# Nanobody edits against holo-[acyl-carrier-protein] synthase

The nanobody covered one face of a helix, neighbouring strands and adjoining loops on its target, holo-[acyl-carrier-protein] synthase from Bacillales. All structures and outcomes here were computed, and none was measured.

Target: MIEGTGIDVIEIERVEKAGKRLAERVLTDMERQEFERLEGRRRWEYLAGRYCVKEAYAKANGTGIGTNVSFQDITTVRSENGRPYLTVRREARRLHVSISHTHDLACAQVIIES

Starting binder: EVQLQASGGGLVQAGGSLRLSCAASGSFNKRYISAWYRQSPGKERELVAKSRNGIISYADSVKGRFTISNDAAKNTVDLQMNSLKPEDTAVYYCNAQVIVFTRGELILKNVWGQGTQVTVSS

Modelled complex:
């Protein structure tokens, strides 16, 4: 049963302008390990994508990022097959995530299933 | 390479208790899921207890008798088994899904330990 859906879109240029300050606020310590190995366009695409995932989860859950769920509770990893997989602290429901970007935009969708 | 080792099995009389431990070796960032399964002869392996991001669940047959817990000091995931019954006789296996950082990426890996025999006598 689908309990919620969320989508978020952001301009990659906005993420780049916000720079490392945004990365410090949004990324978990584990995600920072990936971010720190990236450079140039890929770095800002990465940050934009992860930001979108976290906002999409918050929308799907019906809450904003805040006291119940923070950016630091949400980590995107990959399965051994390379597919994105979403982990959220204190979340046991099945989560589906998809991330895409163009040259200019990043987008993510999250579906929460029971 | 992450490896799991289950220990603590043995022979115990009905009504008794045992504590199983699942030790992890190797380098990983975080244990995302920890679980205990069991398999009796001629039956499918079944889930006994699971901890996912701190949310714990149990099979109906063991609720109230078994407790899964994390021992951060020993880096183990333990299964306390109380009020044991002959029906609990099985090989017990630990399982973990762990997050590792390798070749520049965060990867979720699924790892199984070798089994430990639990035998409950009447």
């Amino acid at each position: 049963m689908i309990e919620g859906t969320g989508i978020d879109v952001i301009e990659i240029e906005r993420v780049e302008k916000a720079g490392k300050r945004l990365a410090e606020r949004v990324l978990t310590d584990m995600e920072r390990q990936e971010f720190e190995r990236l450079e140039g366009r890929r770095r800002w695409e990465y940050l934009a994508g992860r930001y979108c995932v976290k906002e999409a989860y918050a929308k799907a859950n019906g809450t904003g990022i805040g006291t119940n769920v923070s950016f630091q509770d949400i980590t995107t990893v990959r399965s051994e097959n390379g597919r994105p997989y979403l982990t959220v602290r204190r979340e046991a429901r099945r989560l589906h995530v998809s991330i895409s970007h163009t040259h200019d935009l990043a987008c993510a969708q999250v579906i929460i299933e029971s | 390479e992450v490896q799991l080792q289950a220990s603590g099995g043995g022979l115990v009389q009905a009504g008794g208790s045992l504590r199983l431990s699942c030790a992890a070796s190797g380098s990983f960032n975080k244990r995302y899921i920890s679980a205990w399964y069991r398999q009796s002869p001629g039956k499918e392996r079944e889930l006994v207890a699971k901890s996912r991001n701190g949310i714990i669940s149990y099979a109906d047959s063991v609720k109230g008798r078994f407790t899964i817990s994390n021992d951060a000091a020993k880096n183990t995931v333990d299964l306390q088994m109380n009020s044991l019954k002959p029906e609990d006789t099985a090989v017990y296996y630990c399982n973990a899904q762990v997050i590792v950082f390798t070749r520049g990426e965060l990867i979720l890996k699924n790892v199984w330990g070798q089994g430990t025999q639990v035998t409950v006598s009447s």

Numbering ran sequentially along each chain, without an antibody scheme. Initially, the binder's CDR3 lay against the target helix around M30 and the strand around R78, CDR1 reached target M30 and T87, and CDR2 met target V88 and the following loop. Each trial edited the incumbent, the best binder so far.

## Trial 1: N53K, K109I

With N53K and K109I, predicted binding fell sharply. Binder N53 had hydrogen-bonded to the backbone of target V88, and binder K109 had rested against target E80. The edited nanobody could not be placed reliably, and neither edit could be singled out.

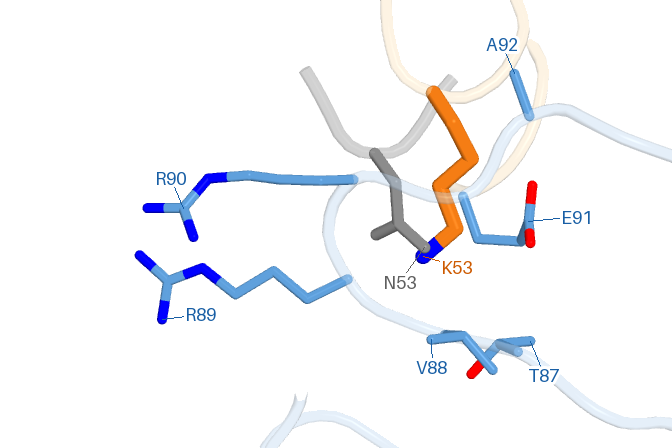
N53K near target T87 to A92, with the old side chain gray, the new one orange and target residues blue. These views use one predicted model apiece and draw its polar contacts as dashes; some don't hold up in repeat predictions, and the text doesn't count them.

## Trial 2: E105P, L106Y

The binder with E105P and L106Y was a far weaker predicted hit than the incumbent. Binder E105 had formed a salt bridge with target R78, while L106 had nestled among target M30, E31, E34 and V77. No dependable pose emerged. Proline removed a charge and tyrosine added bulk, either of which may have unsettled CDR3.

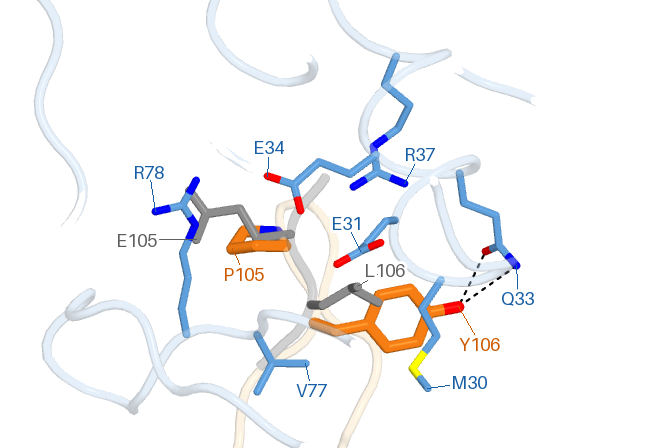
L106Y and E105P near target M30, E34, V77 and R78.

## Trial 3: I99V, G104I

I99V and G104I were evaluated together, and the prediction was strongly unfavorable. Binder I99 had contacted target M30 and V77, while G104 had grazed target E34 and R37. The new placement was uncertain, leaving reduced hydrophobic contact and lost glycine flexibility as possible causes.

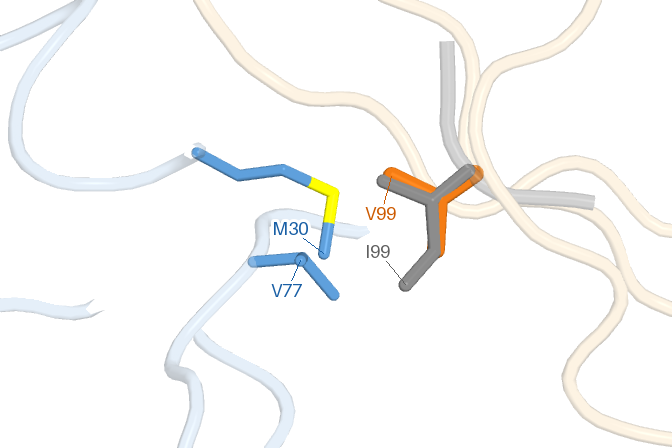
I99V beside target M30 and V77.

## Trial 4: R52Y, K109R

With R52Y and K109R, predicted binding went down. Tyrosine kept position 52 against target A92, R109 formed a salt bridge with target E80, and binder N53 gained a hydrogen bond to the target's E91 backbone. These contacts did not explain the decline.

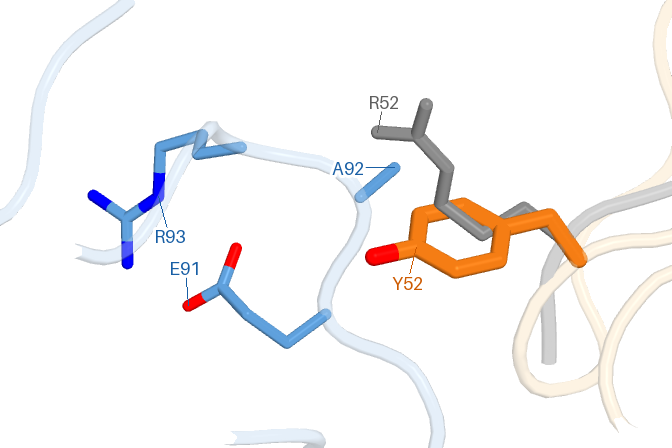
R52Y beside target E91, A92 and R93.

## Trial 5: N53Q, K109R

The binder with N53Q and K109R was predicted to be comparable to the incumbent, which stayed. The longer amide lost the bond to target V88 and only brushed that region, while R109 again paired with target E80. Since trial 4 shared K109R, R52Y seemed the likelier liability there, although it was never tested alone.

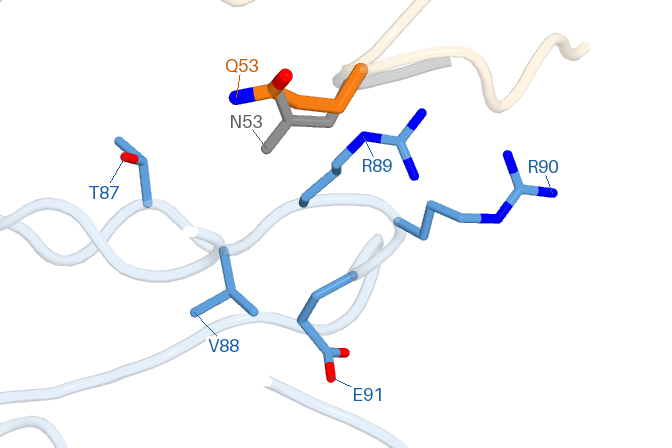
N53Q near target T87, V88 and R90.

## Trial 6: I55V

I55V was evaluated, and the computed call was neutral, so it was not kept. Valine retained target R90 and A92 but no longer reached E91, suggesting that this part of the isoleucine's contact contributed little.

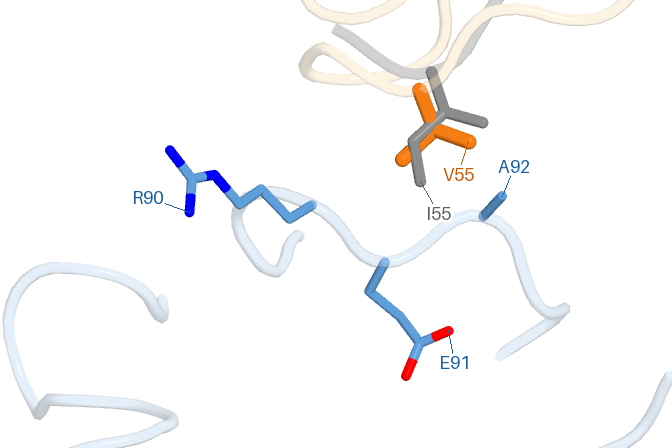
I55V beside target R90, E91 and A92.

## Trial 7: L106M

With L106M, modelled binding dropped. Methionine kept leucine's contacts and also reached target T75. Elsewhere, binder L108 gained target V77 and K109 formed a salt bridge with target E80, but CDR1 lost its links to target Q33 and Y85. The longer side chain may have shifted how the nanobody sat.

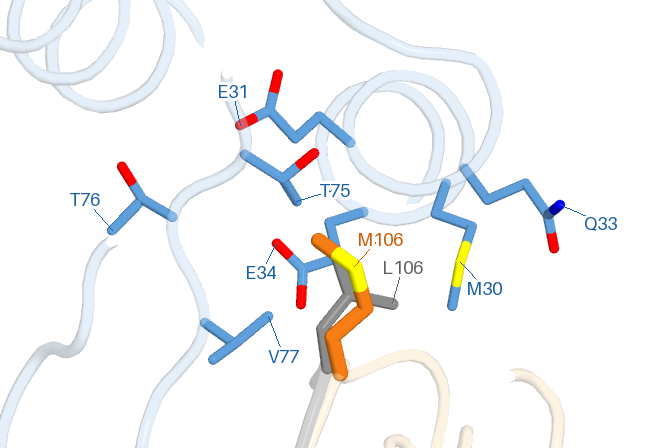
L106M among target M30, E31, E34, T75 and V77.

## Trial 8: L106I

The binder with L106I was a much weaker predicted hit than the incumbent. Leucine had fitted between the target's helix and strand, its backbone bonded to target E34 and R78; isoleucine gave no trustworthy pose. Together with L106M, this suggested that the site required leucine's shape as well as its hydrophobicity.

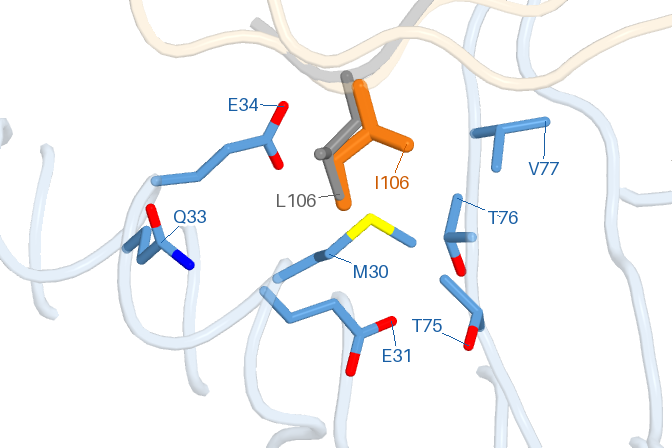
L106I near target M30, E31, E34 and V77.

## Trial 9: L108K

L108K drew a neutral prediction and was not retained. Lysine preserved the backbone bond to target R78 and contact with Y85, and added S79, while binder N53 gained bonds to the target loop. Lysine's aliphatic stem plausibly stood in for leucine.

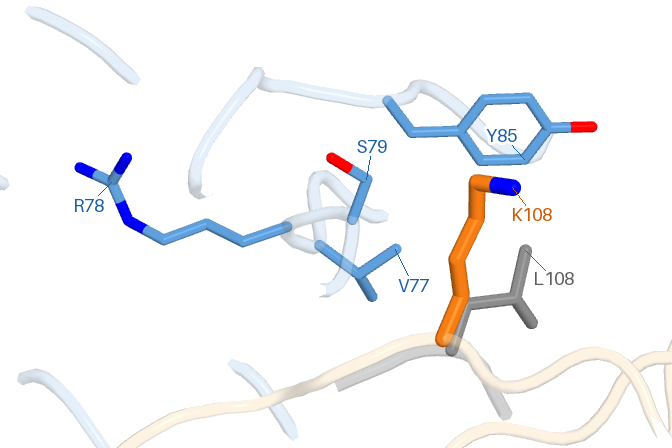
L108K beside target R78, S79 and Y85.

## Trial 10: Y32T

With Y32T, predicted binding went up, and this design became the incumbent. The CDR1 tyrosine had leaned on target Y85 and T87, whereas threonine only skimmed T87. However, binder N53 gained hydrogen bonds to target T87 and the backbones of R90 and E91. Removing the ring may have let CDR2 settle closer.

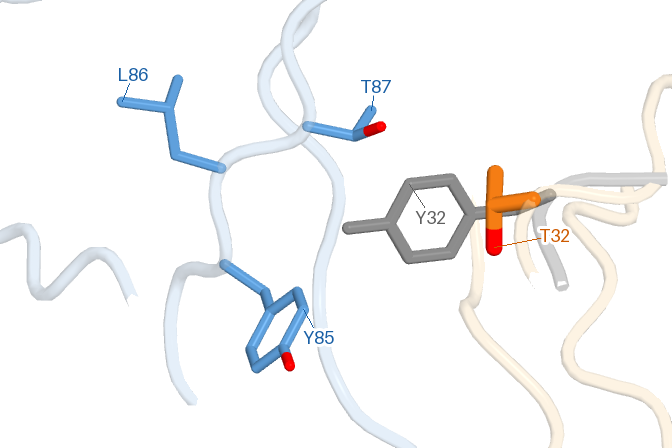
Y32T beside target Y85, L86 and T87.

## Trial 11: G104N

The binder with G104N was a comparable predicted hit, so glycine stayed. Asparagine turned a glancing contact with target R37 into a fuller one, and binder T32 settled against target T87. Glycine therefore appeared dispensable here, though the added contacts brought no clear benefit.

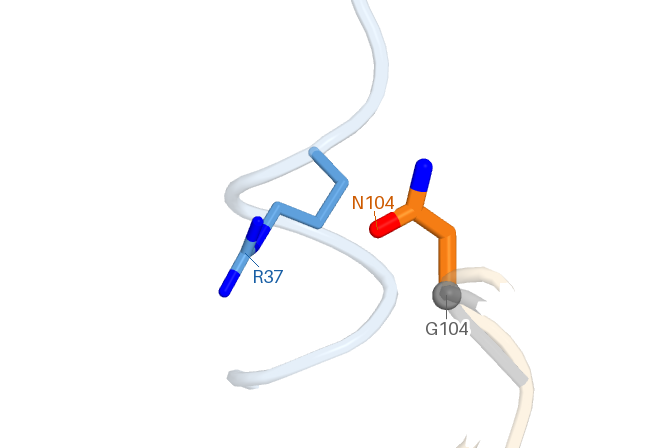
G104N beside target R37.

## Trial 12: T32K, I55F

T32K and I55F were evaluated together, and the computed call was strongly unfavorable. Lysine lay against target T87, while phenylalanine kept target R90 and A92 but lost E91. Binder R52 left target A92, and N53 lost its bonds to target T87 and R90. Either larger residue could have displaced CDR2.

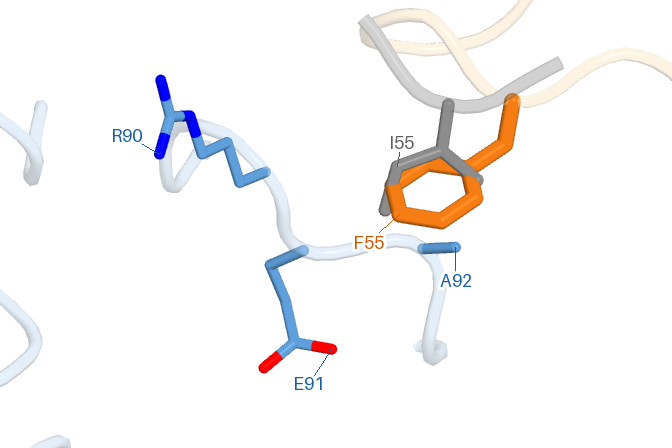
I55F beside target R90, E91 and A92.

## Trial 13: R52K

With R52K, predicted binding rose, and the edit joined Y32T in the incumbent. Like arginine, lysine touched target A92 and hydrogen-bonded to its backbone, while binder N53 lost its bond to target T87. The contacts did not account for the gain, though a slimmer cation may have fitted better.

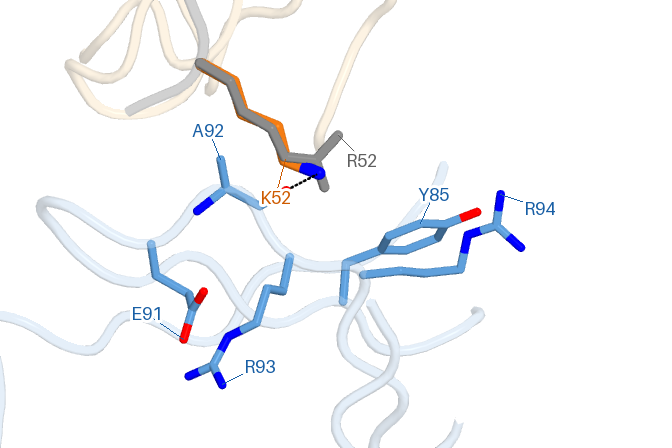
R52K near target E91, A92 and R93.

## Trial 14: F101M

The binder with F101M was predicted to roughly match the incumbent, which stayed. Methionine still lay along target Q33 and E34 but gave up R37. A flexible hydrophobic chain apparently served this helix face about as well as a ring.

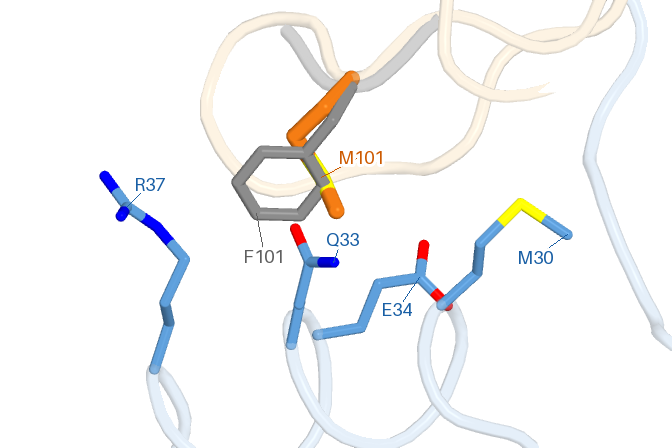
F101M beside target Q33, E34 and R37.

## Trial 15: N53Y

For N53Y, the prediction was strongly unfavorable. Tyrosine kept the backbone bond to target R90 and rested on T87 and R89, but lost asparagine's bonds to the V88 and E91 backbones. Binder N29 and K30 left target M30, with K30 now near the like-charged target R89. The ring seemed too bulky for the original seating.

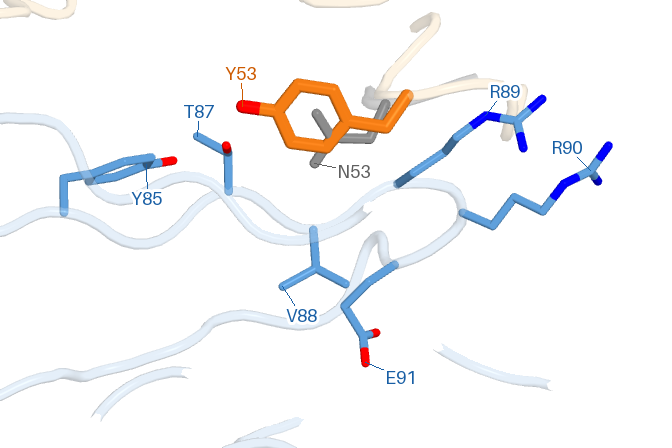
N53Y near target T87, V88, R89 and E91.

## Trial 16: G54T, I55T

With G54T and I55T, expected binding fell steeply. Position 54, previously without a steady contact, brushed target R90, while position 55 lost target R90 and E91 and kept A92. Binder N53 regained its bond to target T87. Lost hydrophobic surface or a strained CDR2 turn may have outweighed that bond.

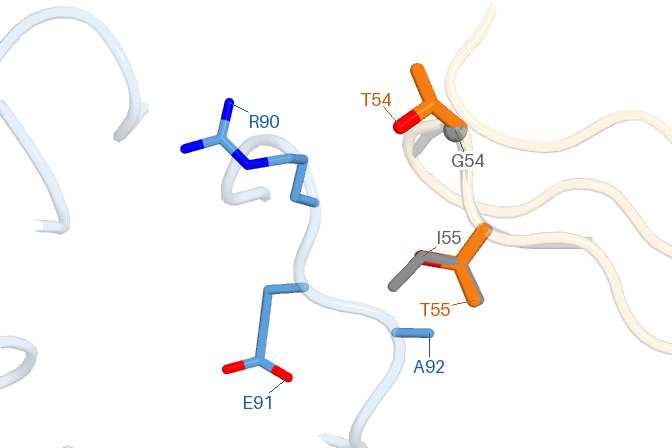
I55T and G54T beside target R90, E91 and A92.

## Trial 17: G54P, L108W

The binder with G54P and L108W was a far weaker modelled hit than the incumbent. Proline newly contacted target R90, and tryptophan kept leucine's contacts with target V77, R78 and Y85. Binder K52 switched its hydrogen bond from target A92 to E91, while N29 and K30 left target M30. Either a stiffer turn or the large ring could have tilted the nanobody.

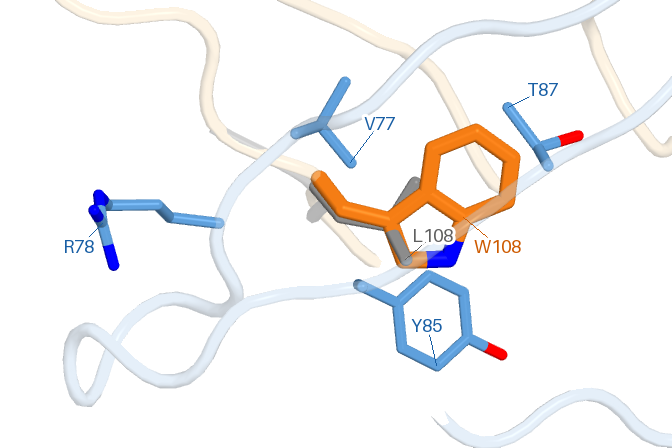
L108W near target V77, R78, Y85 and T87.

## Trial 18: K52W

K52W was evaluated, and the predicted effect was strongly unfavorable. Lysine had held target A92, whereas tryptophan lay against target M30, T87 and R89, and binder N53 lost target V88. This suggested that the nanobody had moved to accommodate the ring.

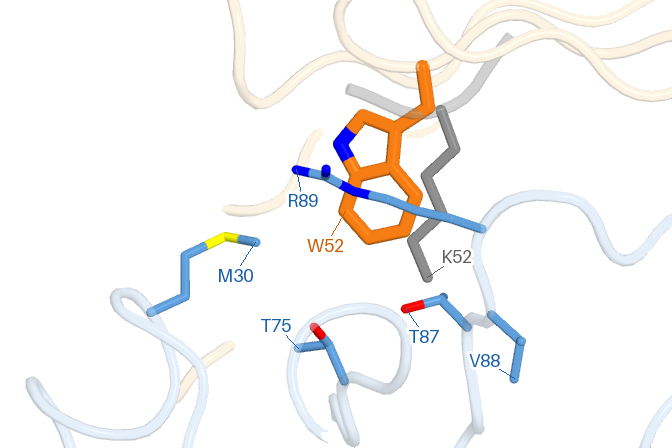
K52W near target M30, T87 and R89, with the old binder laid onto the new pose.

## Trial 19: N29L, K30E

With N29L and K30E, predicted binding went up, and both edits were kept. Both positions still touched target M30, although leucine gave up asparagine's hydrogen bond to target Q33. Leucine may have suited the methionine better, or glutamate the nearby positive charge of target R89. No salt bridge appeared there, and neither edit was tested alone.

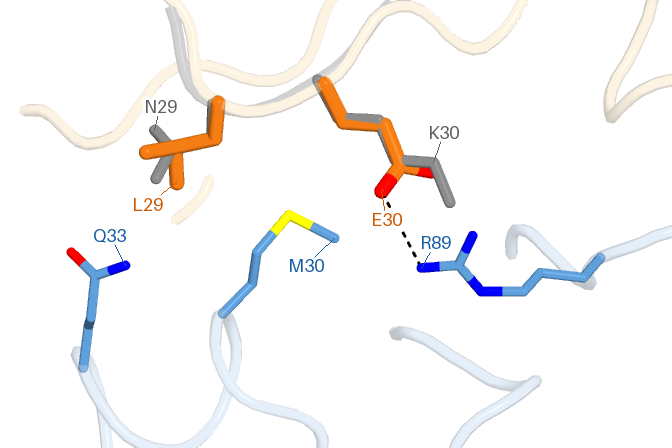
N29L and K30E near target M30, Q33 and R89.

## The resulting design

The best design carried N29L, K30E, Y32T and R52K, and was predicted to bind far better than the starting nanobody, with a confidently modelled interface.

Final binder: EVQLQASGGGLVQAGGSLRLSCAASGSFLERTISAWYRQSPGKERELVAKSKNGIISYADSVKGRFTISNDAAKNTVDLQMNSLKPEDTAVYYCNAQVIVFTRGELILKNVWGQGTQVTVSS

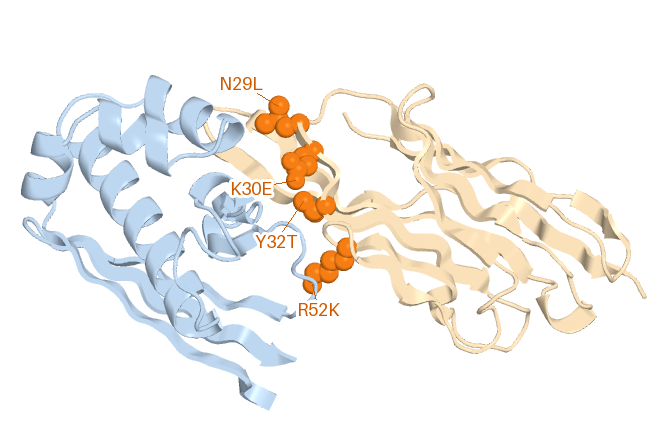
The final complex, with the target pale blue, the binder pale orange and side chains changed from the start as orange spheres.

## What the predictions favored

In CDR3, the predictions favored leucine at binder position 106, seated between the target's helix and strand, with the backbones of 106 and 108 bonded to target R78. Binder I99 covered target M30 and V77 alongside it. Nearby positions were more forgiving: 101 accepted methionine, 104 asparagine and 108 lysine.

In CDR2, they favored lysine at 52 against target A92, an amide at 53 beside the target's backbone, and isoleucine or valine at 55. Glycine remained at 54, although it was only replaced in paired edits. In CDR1, they preferred threonine to tyrosine at 32, and the combination of L29 and E30 beside target M30.

The changes to avoid, by these predictions, were bulky aromatics in CDR2, most clearly at 52 and 53, and even conservative replacements of binder L106. Added contacts alone were a poor guide, and the favored edits were those that left both CDR2 and CDR3 bonded to the target's backbone.